Engineer: The target is phosphoglycolate phosphatase from an Acidobacteriota bacterium: MDRAVAGEGRGVISISDEPVAILDTIAARLDTIMARLLRYRAVLFDLDGTLVDSYAALADAVNFARRQHGLDELRESTIREFVGEGIEKLLQRAFDGQVPEGVQSVFERRYDEICCTESRVLADVESTLEKLTALGVEMAVCTNKPSTFSRKILEFLHLAPFFRAIIGPDLTGARKPEARHVLQTLEATACLPVDALFVGDMPIDVRAARNCGIDVAVVATGSSTSEALRASGPDHYLDRFSDLVEIVRDGAEA

The starting design is an 89-residue minibinder: REALVRAVLDEMLDYLAEIMAPLRQAMRDVEGKEGGPEKIEEYKALQRGVFDLFRPAFARLKKMGGDKYDPLVDAYVRRMEQAERDFNA

Predicted structure:
């Protein structure tokens, strides 16, 4: 709102109005003035264990590949511990370092079939993203999952419209914790690192943000314990994903 | 960030002045008149309400400014604190 608009009482308040109406008018205008004051104008999100519970889908595809090679299934809880450093590392861990030829192709075909239907939005995520959108926050996804799968999942779950970009290693030629991966994702928001916040669920996310001079918030909804996350030295620890709204506004400790 | 905090501070201070100038004039206009003391108390209550709305906004600006104070923000905070003490006295 332009305060310099001539003619309409250029800063003159009608003192004859009821006090409640005057105060309501002032509160509304003050809210508008203060709405531009955000501690973080951009937020970069990890996908698995941060926005989406994808562990059942990943476990399905891993175990499909293991069965095709005559191996017993692993528990989902075991496979969850392998997630976060990309598909190649996931499979190396799931096959004890020696990944037989063709395993990755089998995994990827199965994952493509079920990644959408076997993934779910994590608690409070959608409502929090709606509130951040209303604040004018620029958002992007920075993940070690290929962008093709990531986009497909986020479109199916109706989260894709919140994000300026969904960036996987296939688009950058890099992955977390490499600074190049994070900084190329940030470019989609047109914001500087000092105005950005990285949100993730693993110590690798803290390292990724630190490599870029970006503040980092963590949430224990993925594969890492609360103790490991706190020990990694994040700027913020989210007890609930929705705590993010106030952190973006004024940088308050959760 | 410093430029954004400054711009928001300037807009907020301009708006506070827009509110306070007519309020002070209204108090002067009724000074010494029949019913004036009651009307002045109504305007003082409104003034306190205005300061109550602005106080948290100033506090947020100080927090966002980090270790640097803007002397103008501090002056407004002190004025609001003094006005609150005077009202309660």
């Amino acid at each position: 709102m332009d305060r310099a608009v001539a003619g309409e009482g250029r800063g003159v308040i009608s003192i004859s109005d009821e006090p409640v109406a005057i105060l309501d008018t002032i509160a509304a205008r003050l809210d508008t003035i203060m709405a531009r004051l955000l501690r973080y104008r951009a937020v970069l999100f990890d996908l698995d264990g941060t926005l989406v519970d994808s562990y059942a889908a990943l476990a399905d595809a891993v175990n499909f590949a293991r069965r095709q090679h005559g191996l017993d299934e692993l528990r989902e809880s075991t496979i969850r511990e392998f997630v976060g450093e990309g598909i190649e590392k996931l499979l190396q861990r799931a096959f004890d370092g020696q990944v037989p030829e063709g395993v990755q192709s089998v995994f990827e075909r199965r994952y493509d079939e079920i990644c959408c239907t076997e993934s779910r939005v994590l608690a409070d995520v959608e409502s929090t993203l709606e509130k951040l959108t209303a604040l004018g926050v620029e958002m992007a996804v920075c993940t070690n999952k290929p962008s093709t799968f990531s986009r497909k999942i986020l479109e199916f779950l109706h989260l894709a419209p919140f994000f300026r970009a969904i960036i996987g290693p296939d688009l950058t030629g890099a992955r977390k914790p490499e600074a190049r991966h994070v900084l190329q994702t940030l470019e989609a928001t047109a914001c500087l690192p000092v105005d950005a916040l990285f949100v993730g669920d693993m110590p690798i996310d803290v390292r990724a943000a630190r490599n870029c001079g970006i503040d980092v918030a963590v949430v224990a909804t993925g594969s890492s314990t609360s103790e490991a996350l706190r020990a990694s030295g994040p700027d913020h620890y989210l007890d609930r994903f929705s705590d993010l709204v106030e952190i973006v506004r004024d940088g308050a400790e959760a | 960030r410093e430029a954004l905090v400054r711009a928001v501070l300037d807009e907020m201070l301009d708006y506070l002045a827009e509110i306070m100038a007519p309020l002070r004039q209204a108090m002067r206009d009724v000074e010494g008149k029949e019913g004036g003391p009651e009307k002045i108390e109504e305007y003082k209550a409104l003034q306190r309400g205005v300061f109550d709305l602005f106080r948290p906004a100033f506090a947020r600006l100080k927090k966002m400014g980090g270790d640097k104070y803007d002397p103008l923000v501090d002056a407004y905070v002190r004025r609001m604190e003094q006005a609150e003490r005077d009202f309660n006295a």

What is the site like?

Analyst: Two binder helices cover a mostly helical, hydrophobic target surface that includes Leu23, Ile26, Leu30, Ile33, Met34 and Leu37, with the target's Arg29, Arg36 and Arg249 alongside. All structures and binding changes here are computed, not measured.

Engineer: Claim: the mutant with R60P and L61F, in helix 2, binds about as well as the start. True or false?

Analyst: True, as predicted, so the start remains the running best. Binder Arg60 touches target Met34 and hydrogen-bonds to the backbones of target Leu37 and Arg249. Proline instead meets target Ala134 and Leu135, bonding to Arg249 through its backbone. Binder Phe61 keeps target Leu37 and adds Met34. Gains and losses may cancel.

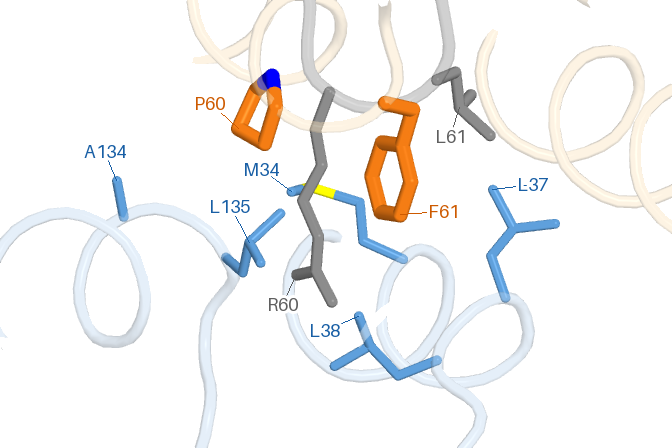
R60P and L61F near target Met34, Leu37, Ala134 and Leu135, with the old binder overlaid, old side chains gray, new ones orange and target residues blue. Each close-up shows one of several predicted models, with close polar atoms joined by dashes; the text counts only contacts that most of the models share.

Engineer: Would D14G in helix 1, with L46I in helix 2, count as affinity-maturing?

Analyst: No, predicted affinity stays flat. Binder position 14 has no lasting target contact either way. Position 46 keeps target Ile22 and trades Leu23 for Pro19, apparently an even hydrophobic exchange.

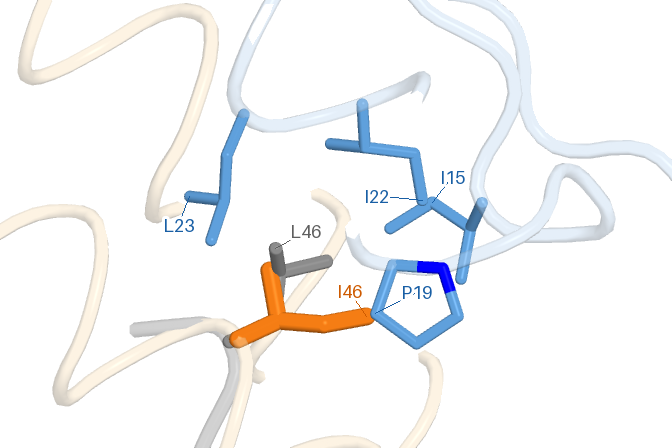
L46I beside target Pro19, Ile22 and Leu23.

Engineer: Does Y15D with L46M loosen the binder's hold?

Analyst: Yes, the modelled hold is reduced. Binder Tyr15, in helix 1, lies against target Ile26, Arg29 and Ile33. Aspartate replaces that packing with salt bridges to target Arg10 and Arg29, while binder position 46 again trades target Leu23 for Pro19. Exposed charge pairs probably repay little of the lost aromatic packing, though neither mutation is isolated.

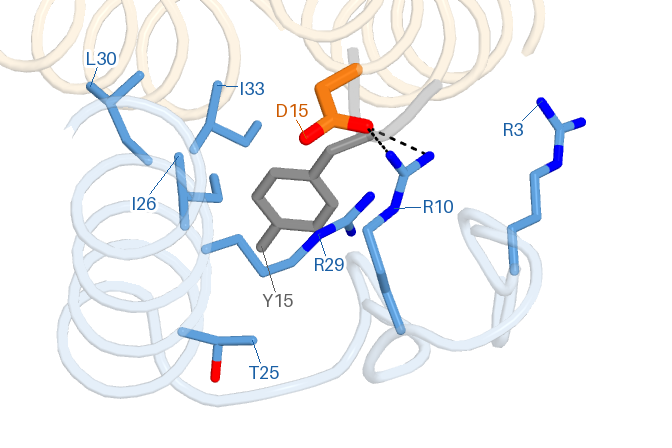
Y15D among target Arg10, Ile26, Arg29 and Ile33.

Engineer: Claim: the R60Q mutant and the running best bind about equally. True or false?

Analyst: True, they are predicted to be about equal. Glutamine keeps target Met34 but drops both of arginine's hydrogen bonds. Removing a positive charge near target Arg249 may offset that loss.

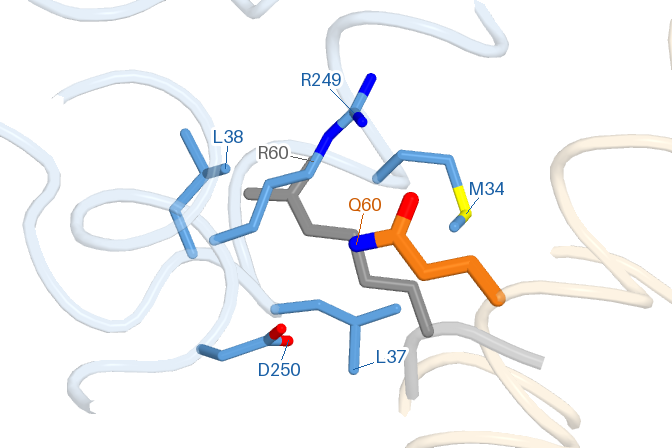
R60Q near target Met34, Leu37 and Arg249.

Engineer: Would L53V, in helix 2, mature affinity?

Analyst: No, computed affinity stays level. Leucine spans target Leu23, Ile26 and Ala27, whereas the shorter valine reaches only Ala27. Binder Phe54 picks up target Ile26, perhaps compensating.

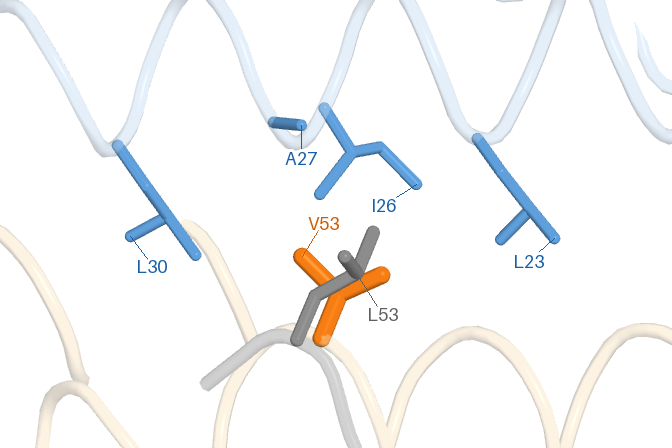
L53V facing target Leu23, Ile26 and Ala27.

Engineer: Does R60M reduce the hold?

Analyst: No, the predicted hold is unaffected. Like glutamine, methionine retains target Met34 while shedding arginine's hydrogen bonds and its charge near target Arg249.

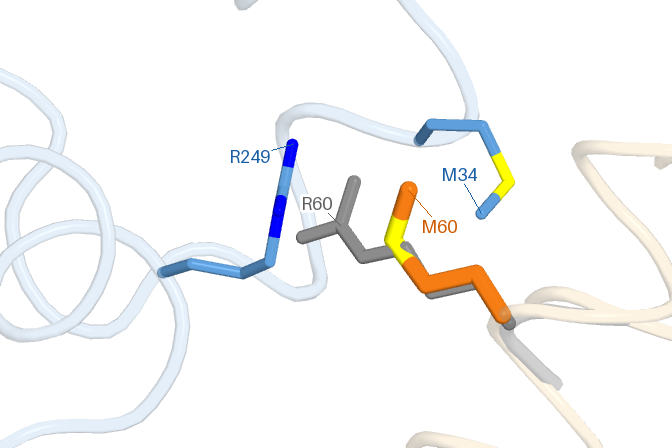
R60M near target Met34 and Arg249, with the old binder overlaid.

Engineer: Claim: L46I alone binds about as well as the running best. True or false?

Analyst: True, by prediction. Isoleucine again keeps target Ile22 and exchanges Leu23 for Pro19, suggesting that either branched shape suits this patch. The start is still the running best.

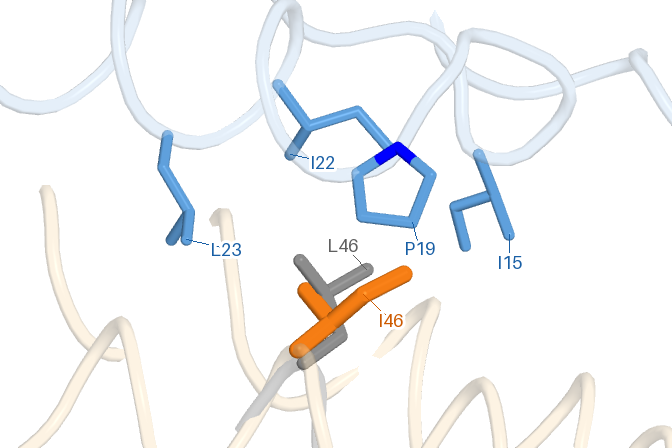
L46I alongside target Pro19, Ile22 and Leu23.

Engineer: Would K63L, in helix 2, be an affinity-maturing mutation?

Analyst: Yes, predicted affinity improves, and this becomes the running best. Lysine only grazes target Asp250, Gly251 and Ala252. Binder Leu63 makes a backbone hydrogen bond to target Arg249, and binder Val8 gains target Ile33 and Leu37. Leucine's side chain cannot hydrogen-bond, so it may help by settling the helix or removing charge near that arginine.

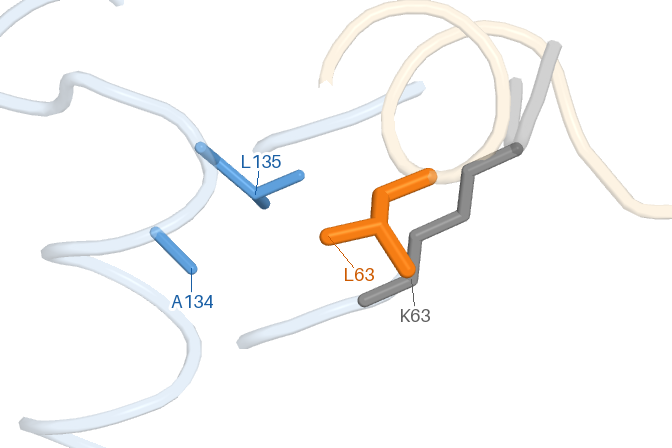
K63L with target Ala134 and Leu135, the old binder overlaid.

Engineer: Does adding E11D in helix 1 and L61A in helix 2 weaken the hold?

Analyst: No, the modelled hold becomes firmer, and both carry forward. Binder Glu11 pairs with target Arg29 and Arg36 and touches Ile33; aspartate keeps only the Arg36 salt bridge. Binder Ala61 retains target Met34 but releases Leu37, which binder Val5 now meets. Less bulk might let the helices seat better, but the contacts do not clearly explain the gain or assign credit.

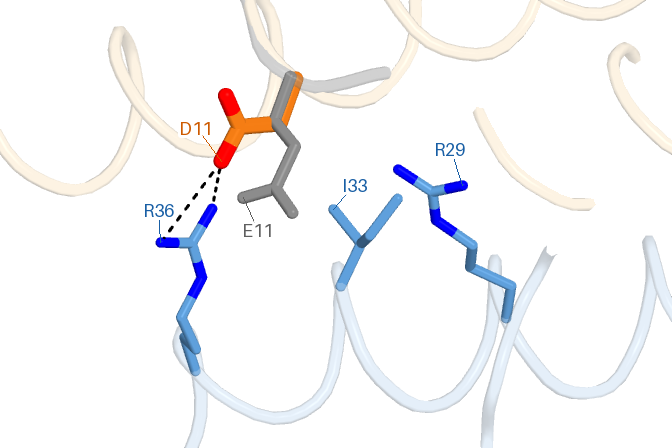
E11D near target Arg29, Ile33 and Arg36.

Engineer: Claim: M64L with G65A, at the end of helix 2, leaves binding about equal. True or false?

Analyst: True in the predictions, so neither is kept. Like methionine, leucine nestles against target Met34, Leu37, Leu38 and Leu135, with a backbone bond to Arg249. Binder position 65 only skims target Leu37 and Arg249 either way.

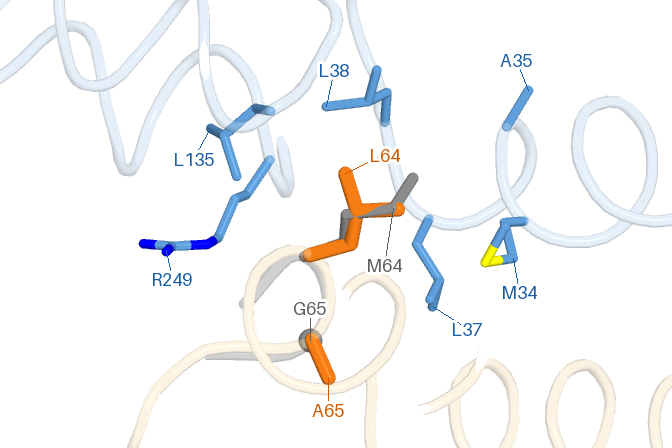
M64L and G65A near target Met34, Leu37, Leu38, Leu135 and Arg249.

Engineer: Would V5I, early in helix 1, mature affinity?

Analyst: No, expected affinity stays flat. Both side chains rest on target Leu37, and the extra carbon finds no new partner.

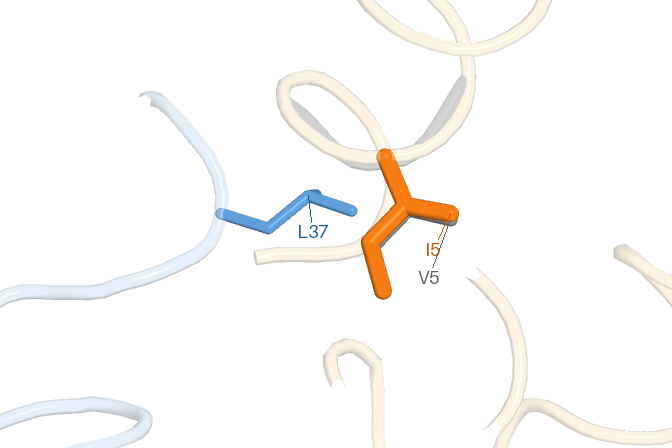
V5I beside target Leu37.

Engineer: Does A7Q in helix 1, with L46I, reduce the hold?

Analyst: No, the computed hold is about the same. Binder position 7 hardly reaches target Arg36 as either residue. Position 46 exchanges target Ile22 and Leu23 for Pro19, again appearing tolerant.

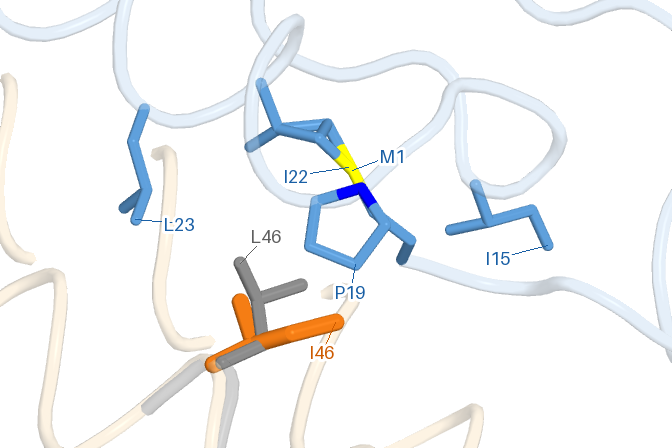
L46I near target Pro19, Ile22 and Leu23.

Engineer: Claim: R60Q on the present running best leaves binding about equal. True or false?

Analyst: False; this mutant is predicted to bind better and becomes the running best. Here binder Arg60 forms a salt bridge with target Asp31. Glutamine instead touches target Met34 and hydrogen-bonds to the backbone of target Ala134. That bond is absent from the earlier, neutral R60Q mutant, so the intervening mutations may position the amide more usefully.

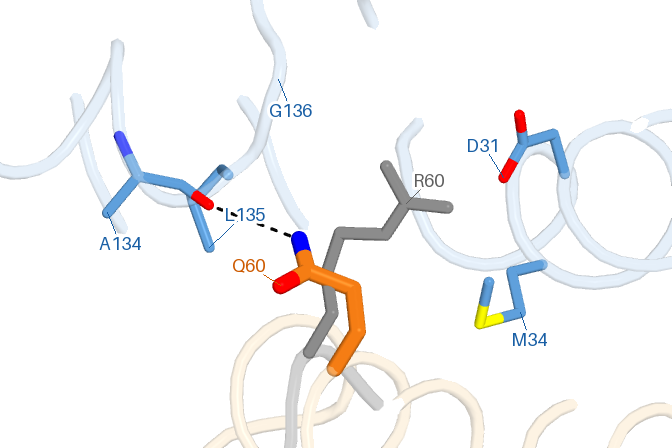
R60Q among target Asp31, Met34, Ala134 and Leu135.

Engineer: Would A26E in helix 1, with G66Y in the loop after helix 2, be affinity-maturing?

Analyst: No, predicted affinity erodes sharply, and both are dropped. The original residues scarcely meet the target. Binder Glu26 now presses against target Ile15, and binder Tyr66 contacts target Leu37 and bonds to its backbone, while binder Arg1 loses target Arg249 and Asp250. A charge against a hydrophobic residue could be costly, as could losing a flexible loop glycine; the pair cannot separate these.

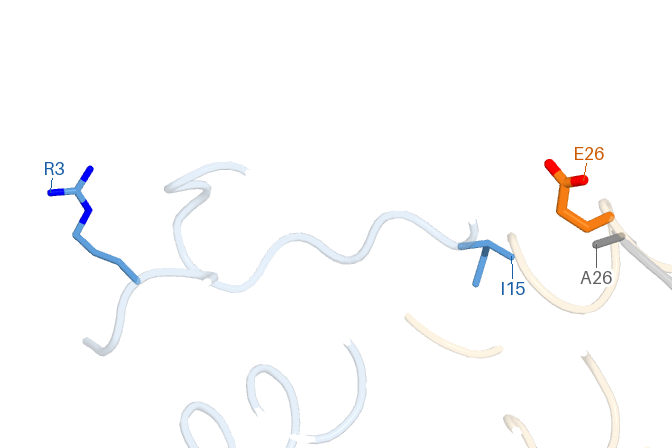
A26E near target Arg3 and Ile15.

Engineer: Does D11E with G65A loosen the hold?

Analyst: No, the predicted hold becomes firmer, and both are kept. Binder Glu11 preserves the salt bridge to target Arg36, and its longer chain regains target Ile33. Binder Ala65 remains marginal to the interface, though alanine may steady the helix. Either could contribute: G65A also appears in a neutral pair, and the reverse mutation, E11D, in an improving one.

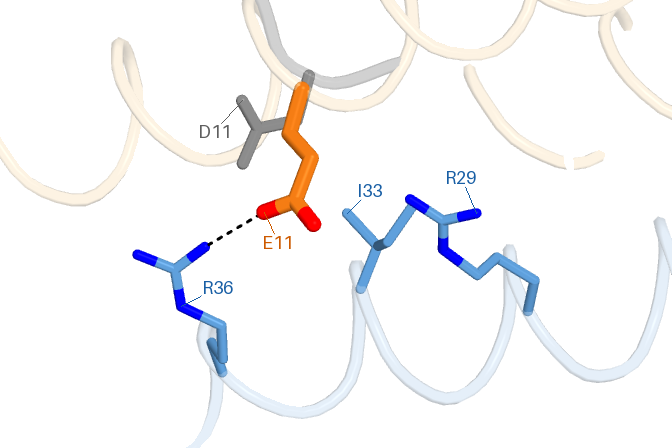
D11E beside target Arg29, Ile33 and Arg36.

Engineer: Which design ranks best overall?

Analyst: That last mutant, predicted to bind far better than the start. It carries R60Q, L61A, K63L and G65A, with binder position 11 back to glutamate: REALVRAVLDEMLDYLAEIMAPLRQAMRDVEGKEGGPEKIEEYKALQRGVFDLFRPAFAQAKLMAGDKYDPLVDAYVRRMEQAERDFNA

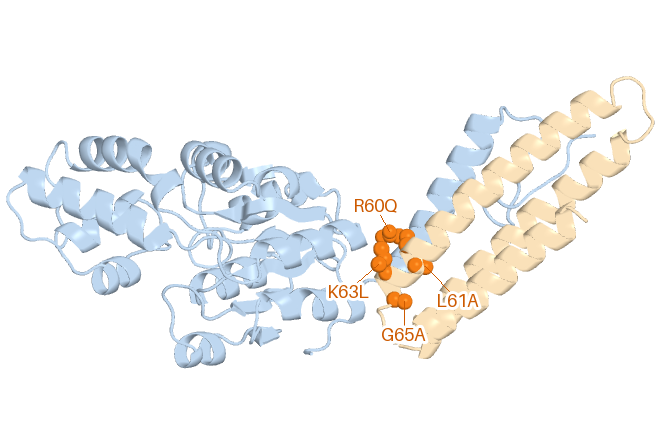
The final complex, target pale blue and binder pale orange, with side chains that differ from the start as orange spheres.

Engineer: What does this target want from a binder?

Analyst: The predictions favor a continuous hydrophobic face along the target helix from Ile22 to Leu37. Binder Val5, Val8, Met12, Tyr15 and Ile19 supply one side, and Leu46, Leu53, Phe54, Ala57 and Met64 the other. Similar aliphatic residues are tolerated at binder positions 5, 46, 53 and 64.

Around that face, they favor an acid at binder position 11 for target Arg36, and leucine over lysine at binder position 63. With that leucine and a small residue at 61, they favor glutamine at 60, which reaches the target backbone at Ala134 and Leu135.

They argue against replacing the binder's aromatic Tyr15 with aspartate, even for new salt bridges, and against combining an acid at binder position 26 with a bulky residue at 66. Both cautions rest on paired mutations.